Reading a minibinder's interface, change by change

The target is a STAS/SEC14 domain-containing protein from a Flavobacteriales bacterium.

Target sequence: MTIDIIHDDPDVTIDVHPAQRLVRLTWKRSVAGPEYRALLLRLLDVVKDLDLKLWLSDGRKAGPILYTDQVWTMQEYTPLVLAAGLERIAIVNSKDGLNLLAVDRMVNATPEGAPYDIGFFEDPAIAQLWLMDPSRSKVDIGVPPGPEEAER

Starting binder sequence: MVDRGDLSEEELEEKFSEAFPNAAEILRKNGQLREQVEQLFDSADAIDDEELRRDMAEQLRAILRAR

In silico complex, binder last:
């Protein structure tokens, strides 16, 4: 099956792996304001149009996110995500600490009982393995889990 | 400029961990949390974009207000 590049510019790439029902969002730098919001809305359109179940957000090169964009994400965008039919979301952590704070805030605002699981990863290949095998815990695939699970 | 006030490293680390538990765990893995939190304040001050810099400074100040 093919990988289809839906969007590619200096700031982000969106590609789809239809056979795996996966959308991948790769951040390359900070995106703000109308562009940030339009990008995320377009991602959800792709998810719904193609009936995708898995979302990989590769944030390794993501930068800071404006507070107003974080508020919009929590108040306006997250309800749309909850309704989109996703089963798992994998977040590959940014090296930018300000991005980590933003993502943590937005993820913690997700209501209990969301229909999808969220995982945090350092390596996008490991994140994708977790997305593909829902019977595995993050520990079972031989990859250090998020920071709290890797403290041994 | 982001004012940390007179919080000790332990107080700042505790407030940070309460407010951002996932981020705190990630930063702890990448080094001592205290050093990473200091780097966050420095990074916010170094942002070239004026709107983004002010926004990040306000977010960091919110942590300090929870003391």
């Amino acid at each position: 099956m093919t990988i289809d590049i839906i969007h590619d510019d200096p700031d982000v790439t969106i590609d789809v792996h239809p056979a795996q029902r996966l959308v991948r969002l790769t951040w390359k730098r900070s995106v703000a304001g109308p562009e940030y919001r339009a990008l995320l809305l377009r991602l959800l359109d792709v998810v719904k149009d193609l009936d995708l179940k898995l979302w990989l957000s590769d944030g390794r090169k993501a930068g800071p996110i404006l507070y107003t964009d974080q508020v919009w994400t929590m108040q306006e965008y997250t309800p749309l995500v909850l309704a989109a039919g996703l089963e798992r979301i994998a977040i590959v952590n940014s090296k930018d600490g300000l991005n980590l704070l933003a993502v943590d805030r937005m993820v913690n605002a997700t209501p209990e009982g969301a229909p999808y699981d969220i995982g945090f990863f350092e390596d996008p290949a490991i994140a994708q393995l977790w997305l593909m095998d829902p019977s595995r815990s993050k520990v079972d695939i031989g990859v250090p889990p998020g920071p709290e699970e890797a403290e041994r | 400029m982001v004012d940390r006030g007179d919080l000790s490293e332990e107080e700042l680390e505790e407030k940070f961990s309460e407010a951002f538990p996932n981020a705190a765990e990630i930063l702890r893995k990448n080094g001592q949390l205290r050093e990473q939190v200091e780097q966050l304040f420095d990074s916010a001050d170094a942002i070239d974009d004026e709107e983004l810099r002010r926004d990040m400074a306000e977010q960091l100040r919110a942590i300090l207000r929870a003391r």

Every structure and binding outcome here is a prediction drawn from a modelled interface, not a measurement.

Our template, the best binder so far, is at first the starting design. Its M56 rests against target P64 and L98, while A66 has no steady partner. What's the verdict on M56→Q with A66→E?

Prediction: unfavorable, weaker binding. No reliable pose emerges. A polar amide may suit that greasy patch poorly, though the new charge could also matter.

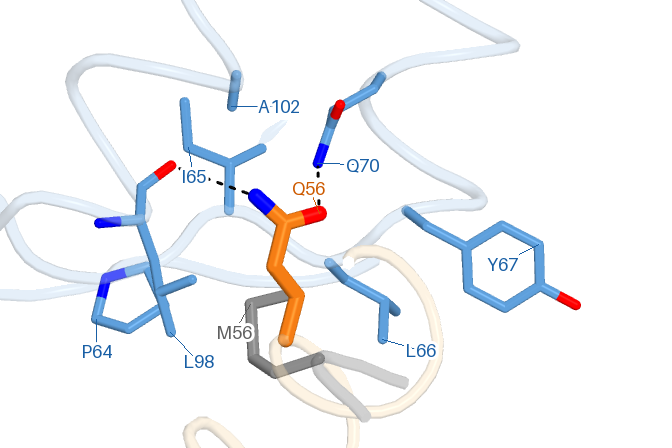
M56→Q near target P64 and L98, with the old side chain gray, the new one orange and target residues blue. In every panel, a dashed line is a polar contact in that particular model; only those that persist from model to model count as bonds in the text.

Binder L52, in helix 4, touches target P64 and L66, and N30 makes no lasting contact. Is the effect of N30→Q with L52→M positive, negative or null?

Prediction: positive, and both enter the template. M52 additionally reaches target I65, while Q30 stays unengaged. Flexible methionine may follow this loop more closely, but neither change is tested alone.

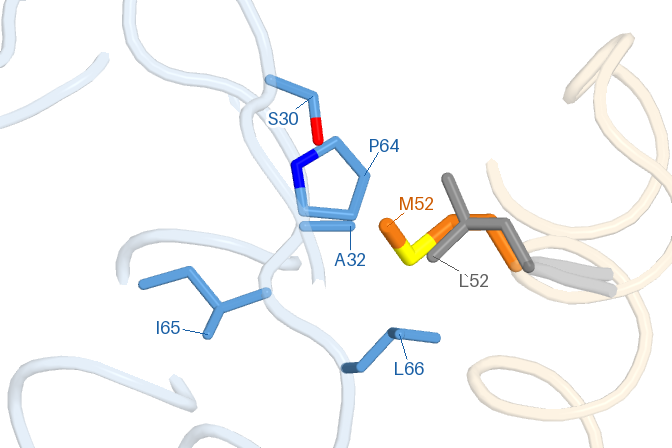
L52→M beside target P64, I65 and L66.

Binder F20 lies against target L101, D104 and R105, P21 grazes D104 and N108, and L40 meets G97, L98 and L101. Would you expect F20→T, P21→Q and L40→S to help?

Prediction: no, they should greatly hinder engagement. The model cannot place the binder confidently. Stripping hydrophobic surface from both positions around target L101 is a likely cause.

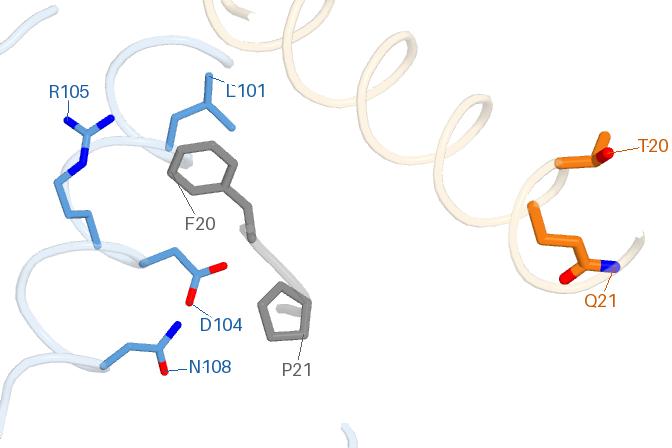
F20→T and P21→Q overlaid on the template's pose, near target L101, D104, R105 and N108.

Binder A23, early in helix 2, nestles against target L100, L101 and D104 and hydrogen-bonds to D104 through its backbone. S43 brushes target L98. How do you judge A23→P with S43→T?

Prediction: unfavorable, much weaker binding, with no dependable pose. Proline lacks a backbone NH to donate, which makes it the likelier culprit.

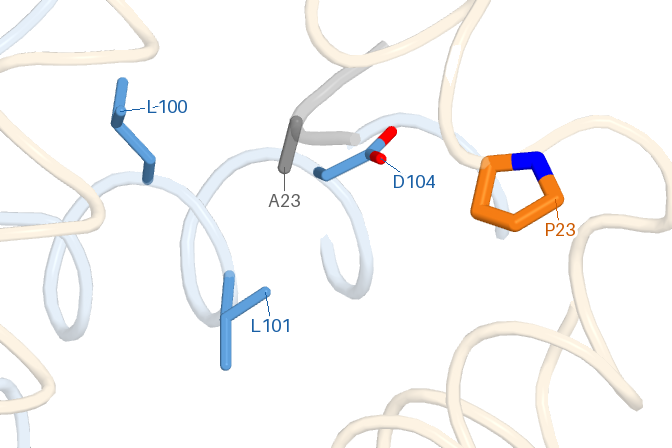
A23→P overlaid on the template's pose, beside target L100, L101 and D104.

Binder F16, in helix 1, touches target L101, and E51, in helix 4, touches L66. What effect do F16→Y and E51→R have on affinity?

Prediction: strongly negative. No trustworthy complex forms. The added hydroxyl may be unwelcome near leucine, or the charge reversal may disturb helix 4; we cannot separate them.

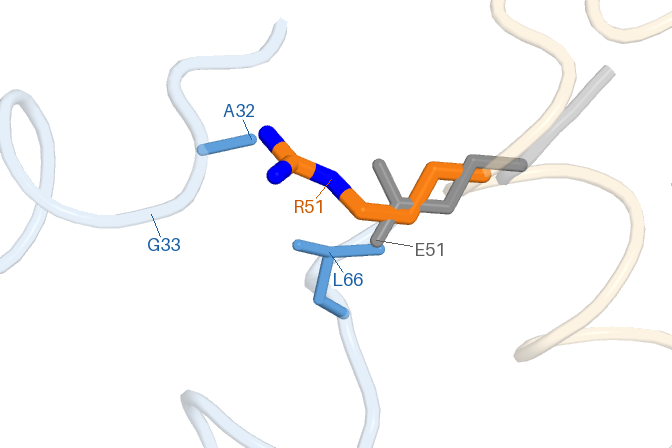
E51→R near target A32, G33 and L66.

Binder N22 hydrogen-bonds to target D104 through both backbone and side chain, and S43 skims L98. D55 touches target L66 and Y67 and bonds to the Y67 backbone. Should N22→I, S43→K and D55→S help?

Prediction: yes, greatly, and all three join the template. I22 keeps the backbone bond and adds target V107, K43 forms a salt bridge with target D96, and S55 retains the Y67 bond. Elsewhere, binder L27 and Q30 gain contacts while F20 and A23 lose some. Hydrophobic contact and charge pairing plausibly share the credit.

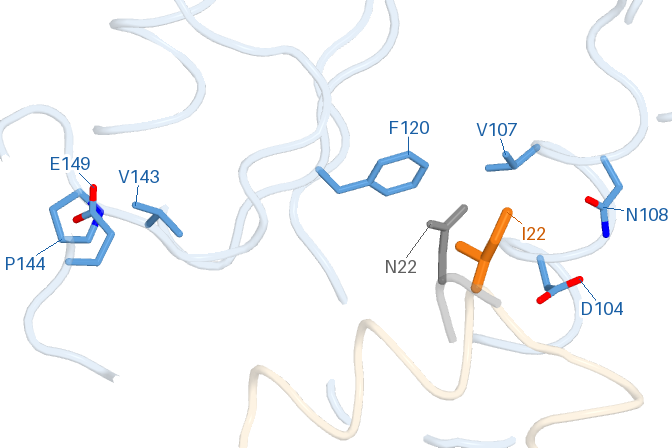
N22→I among target D104, V107, N108 and F120.

Binder L27 now leans on target L100, while L60 only grazes L98. What's the verdict on L27→A with L60→M?

Prediction: unfavorable, much weaker binding. A27 hardly reaches L100, and M60 finds no steady partner. Binder I22 and A23 gain contacts, but L40 leaves target G97 and L98, and the K43 salt bridge breaks. Shortening L27 may remove a support for the neighboring interface.

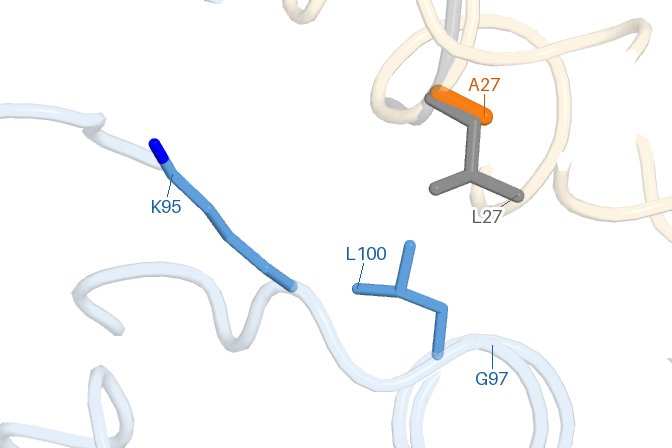
L27→A near target K95, G97 and L100.

Binder Q59, in helix 4, touches target Y67 and L101 and hydrogen-bonds to Q70 and R105. Is the effect of Q59→L positive, negative or null?

Prediction: positive, so the template takes L59. Leucine gives up those bonds but fits against target Y67, Q70, L101 and A102. Binder S55 and E58 also gain contact with Y67, although Q30 loses its contacts around target K95. This largely nonpolar site seems to value packing above hydrogen bonds.

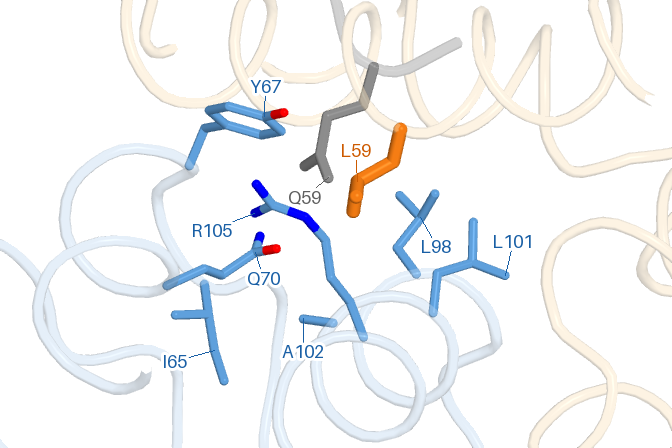
Q59→L among target Y67, Q70, L101, A102 and R105.

Binder P21 lightly touches target D104, and L40, in helix 3, sits against G97 and L98. Would you expect P21→A with L40→F to help?

Prediction: no, engagement should suffer badly, and the placement becomes uncertain. A ring may be too bulky against the target helix, though losing proline could also loosen the start of binder helix 2.

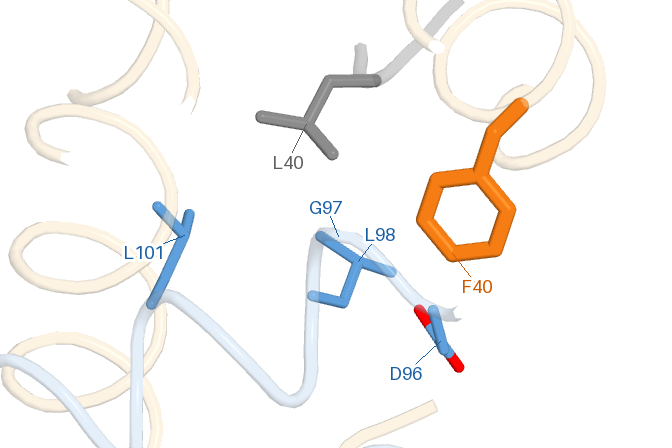
L40→F overlaid on the template's pose, near target D96, G97, L98 and L101.

Binder F20, in the loop before helix 2, covers target L101 and D104. How do you judge F20→L alone?

Prediction: unfavorable, far weaker binding, without a convincing pose. Leucine is still hydrophobic, so the ring's size and flat shape probably matter.

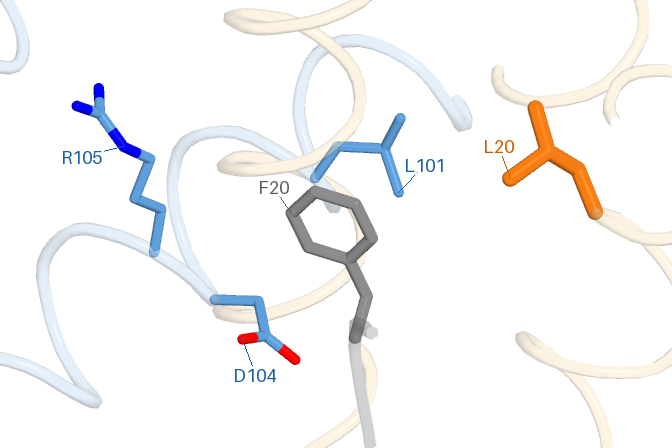
F20→L overlaid on the template's pose, beside target L101, D104 and R105.

Binder L27 contacts target L100, L40 contacts G97 and L98, and E58 contacts Y67. What effect do L27→M, L40→Y and E58→Y have?

Prediction: strongly negative. The model settles on no clear arrangement. Another ring at binder position 40 is suspect, but any of the three could contribute.

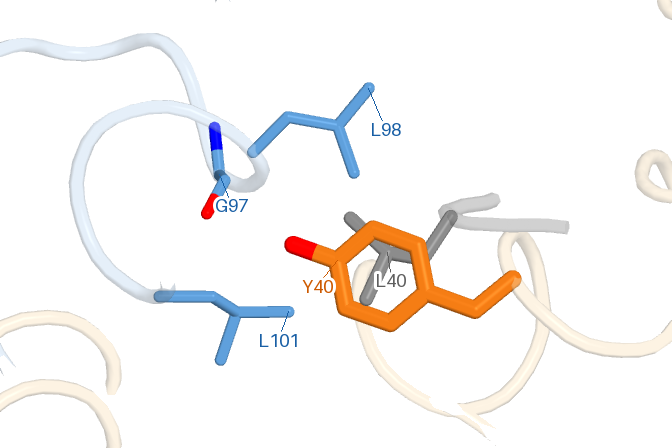
L40→Y near target G97, L98 and L101.

Binder Q36 hydrogen-bonds to the backbone of target K95 and G97. M52 lies along target P64, I65 and L66, and M56 touches P64 and L98. Should Q36→F, M52→I and M56→A help?

Prediction: no, engagement seems about the same, and the template stays. The pose shifts, with F36 meeting target G97 and L101 as binder L40 loses G97 and L98. I52 keeps only P64, and A56 only L98. The new ring may offset the losses.

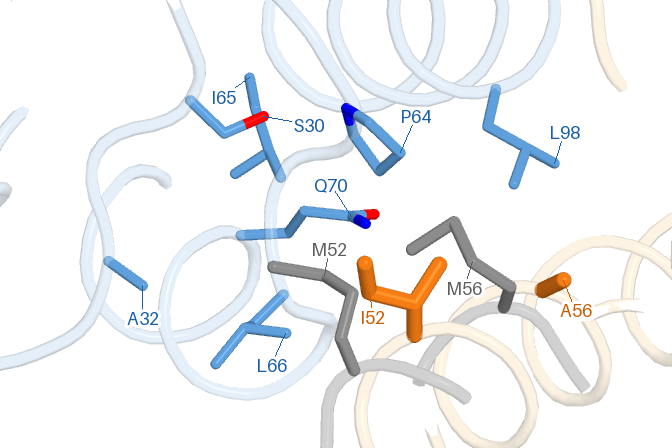
M52→I and M56→A near target P64, I65, L66 and L98.

Return to binder F20, against target L101 and D104. What's the verdict on F20→M?

Prediction: unfavorable, much weaker binding. M20 keeps both partners and even reaches target R105, so its own contacts don't explain the drop. Binder Q36 loses its hydrogen bonds, however, and L59 leaves target Q70. Perhaps the rigid ring helps position the rest of the binder.

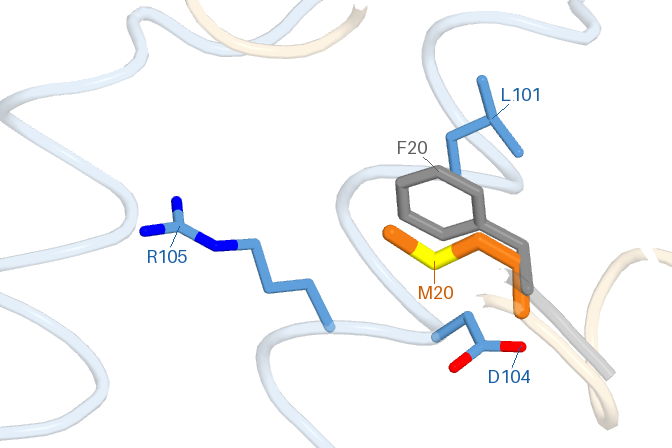
F20→M beside target L101, D104 and R105.

Binder I22 touches target D104, V107 and F120, Q30 now hydrogen-bonds to E122, and M52 lines the P64 to L66 loop. Is the effect of I22→R, Q30→N and M52→L positive, negative or null?

Prediction: strongly negative, with no credible pose. Two changes undo an earlier gain, and arginine puts a charge beside hydrophobic V107 and F120. Either could be costly.

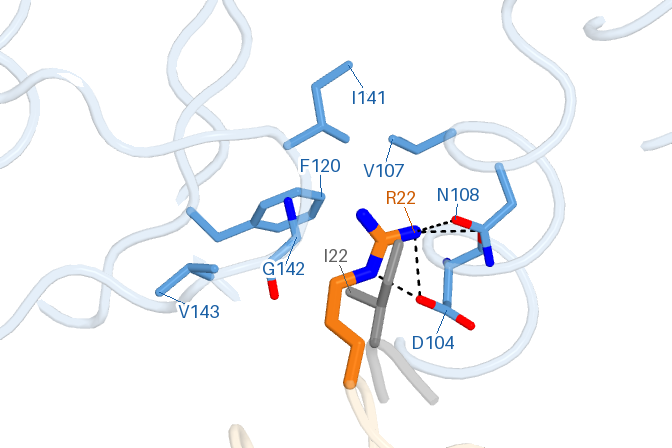
I22→R near target D104, V107 and F120.

Binder A23 fits against target L100 and L101 while bonding to D104, and L40 adjoins G97 and L98. Would you expect A23→L with L40→E to help?

Prediction: no, they should hinder engagement severely. The binder finds no secure placement. Leucine may crowd a space sized for alanine, and glutamate brings charge to a nonpolar surface near acidic target D96.

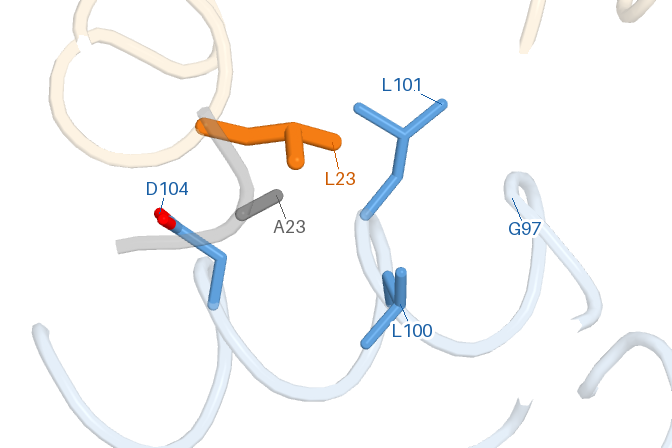
A23→L among target G97, L100, L101 and D104.

Consider binder L40 by itself, beside target G97 and L98. How do you judge L40→Y?

Prediction: unfavorable, far weaker binding. Y40 touches target G97 and L101, but the pose moves, breaking the hydrogen bonds of binder Q36 and the salt bridge of K43. The ring appears too large, which could also account for the earlier aromatic results here.

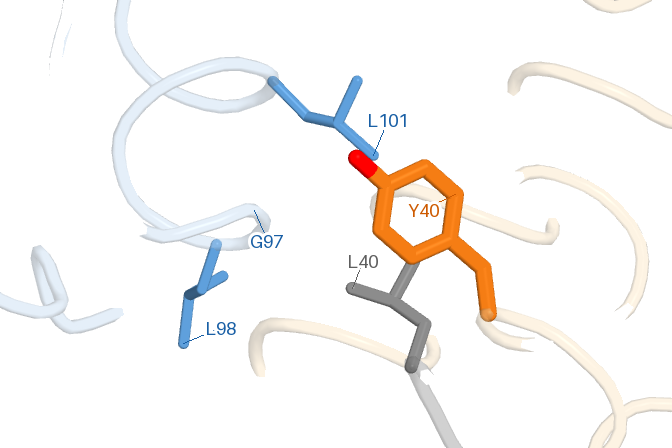
L40→Y beside target G97, L98 and L101.

Binder F20 meets target L101 and D104, and I22 meets D104, V107 and F120. What effect does F20→M with I22→L have?

Prediction: strongly negative. M20 retains its partners, while L22 keeps F120 and the backbone bond to D104 but loses V107. Binder S55 and L59 also shed contacts. Since F20→M is costly alone, we learn little about leucine at 22.

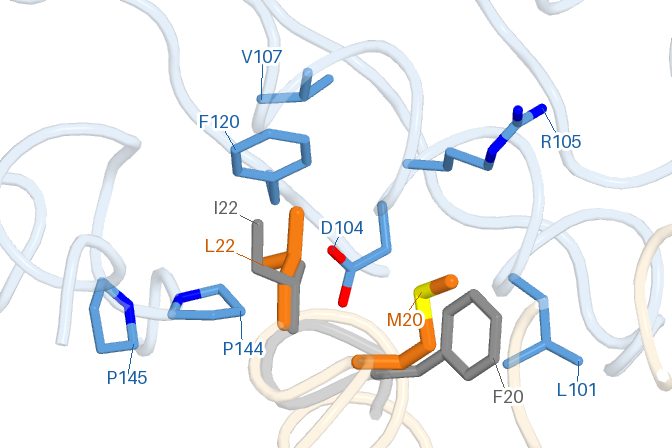
F20→M and I22→L near target L101, D104, V107 and F120.

Binder L40 touches target G97 and L98, and M56 touches P64 and L98. Should L40→V with M56→A help?

Prediction: yes, and both enter the template. V40 keeps both partners, A56 keeps L98, and binder E58 gains a salt bridge with target R105. Binder Q36 loses its hydrogen bonds, and L59 leaves target Y67. Smaller nonpolar side chains may let the helices seat better around L98, though neither change is isolated.

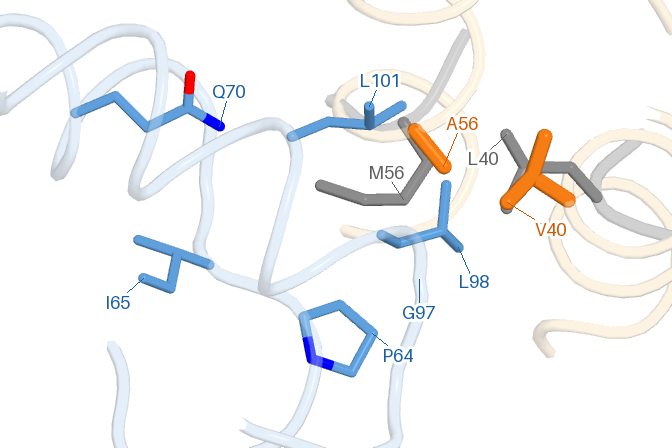
L40→V and M56→A near target P64, G97, L98 and L101.

Binder K29 just brushes target V143, while E58 lies against Y67 and pairs with R105. What's the verdict on K29→F with E58→W?

Prediction: unfavorable, much weaker binding, and no reliable pose. Tryptophan cannot keep the salt bridge, and either ring may be hard to accommodate. The template stands.

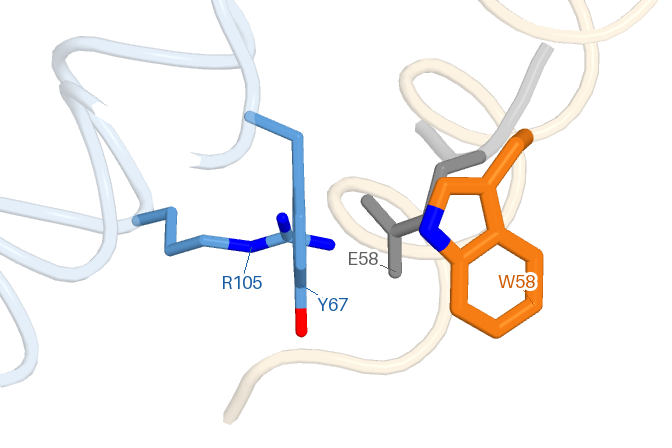
E58→W overlaid on the template's pose, beside target Y67 and R105.

The best design carries N22→I, N30→Q, L40→V, S43→K, L52→M, D55→S, M56→A and Q59→L. Its modelled interface is confident, and it is predicted to bind far better than the start.

Final binder sequence: MVDRGDLSEEELEEKFSEAFPIAAEILRKQGQLREQVEQVFDKADAIDDEEMRRSAAELLRAILRAR

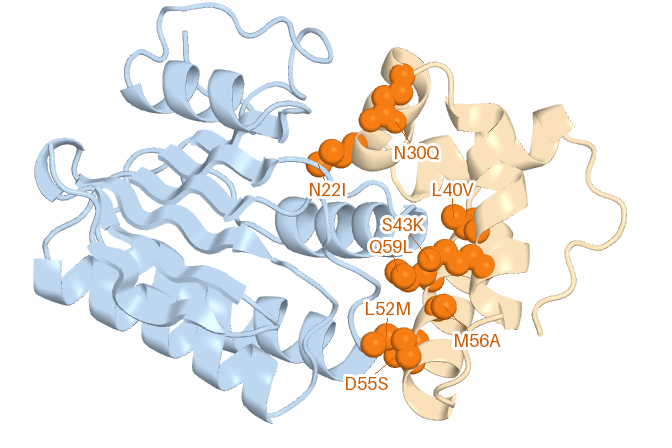
The final complex, with the target pale blue, the binder pale orange and side chains that differ from the start as orange spheres.

So what does this target want? The predictions favor close nonpolar packing along its helix from G97 to V107. On the binder, that means F16 and F20 against target L101, L27 against L100, I22 and I26 toward F120, compact V40 and A56 at L98, and L59 beside L101 and A102. Binder M52 follows the target's P64 to L66 loop.

Polar contacts complete the favored design. The backbones of binder I22 and A23 bond to target D104, S55 bonds to the backbone of Y67, Q30 bonds to E122, and K43 and E58 pair with D96 and R105.

The clearest predicted penalties, each from a single change, come from replacing binder F20 with leucine or methionine and from putting tyrosine at 40. Combined changes also argue, less firmly, against proline or bulk at 23, polar side chains at 40 or 56, arginine at 22, shortening L27, and aromatic rings at 58.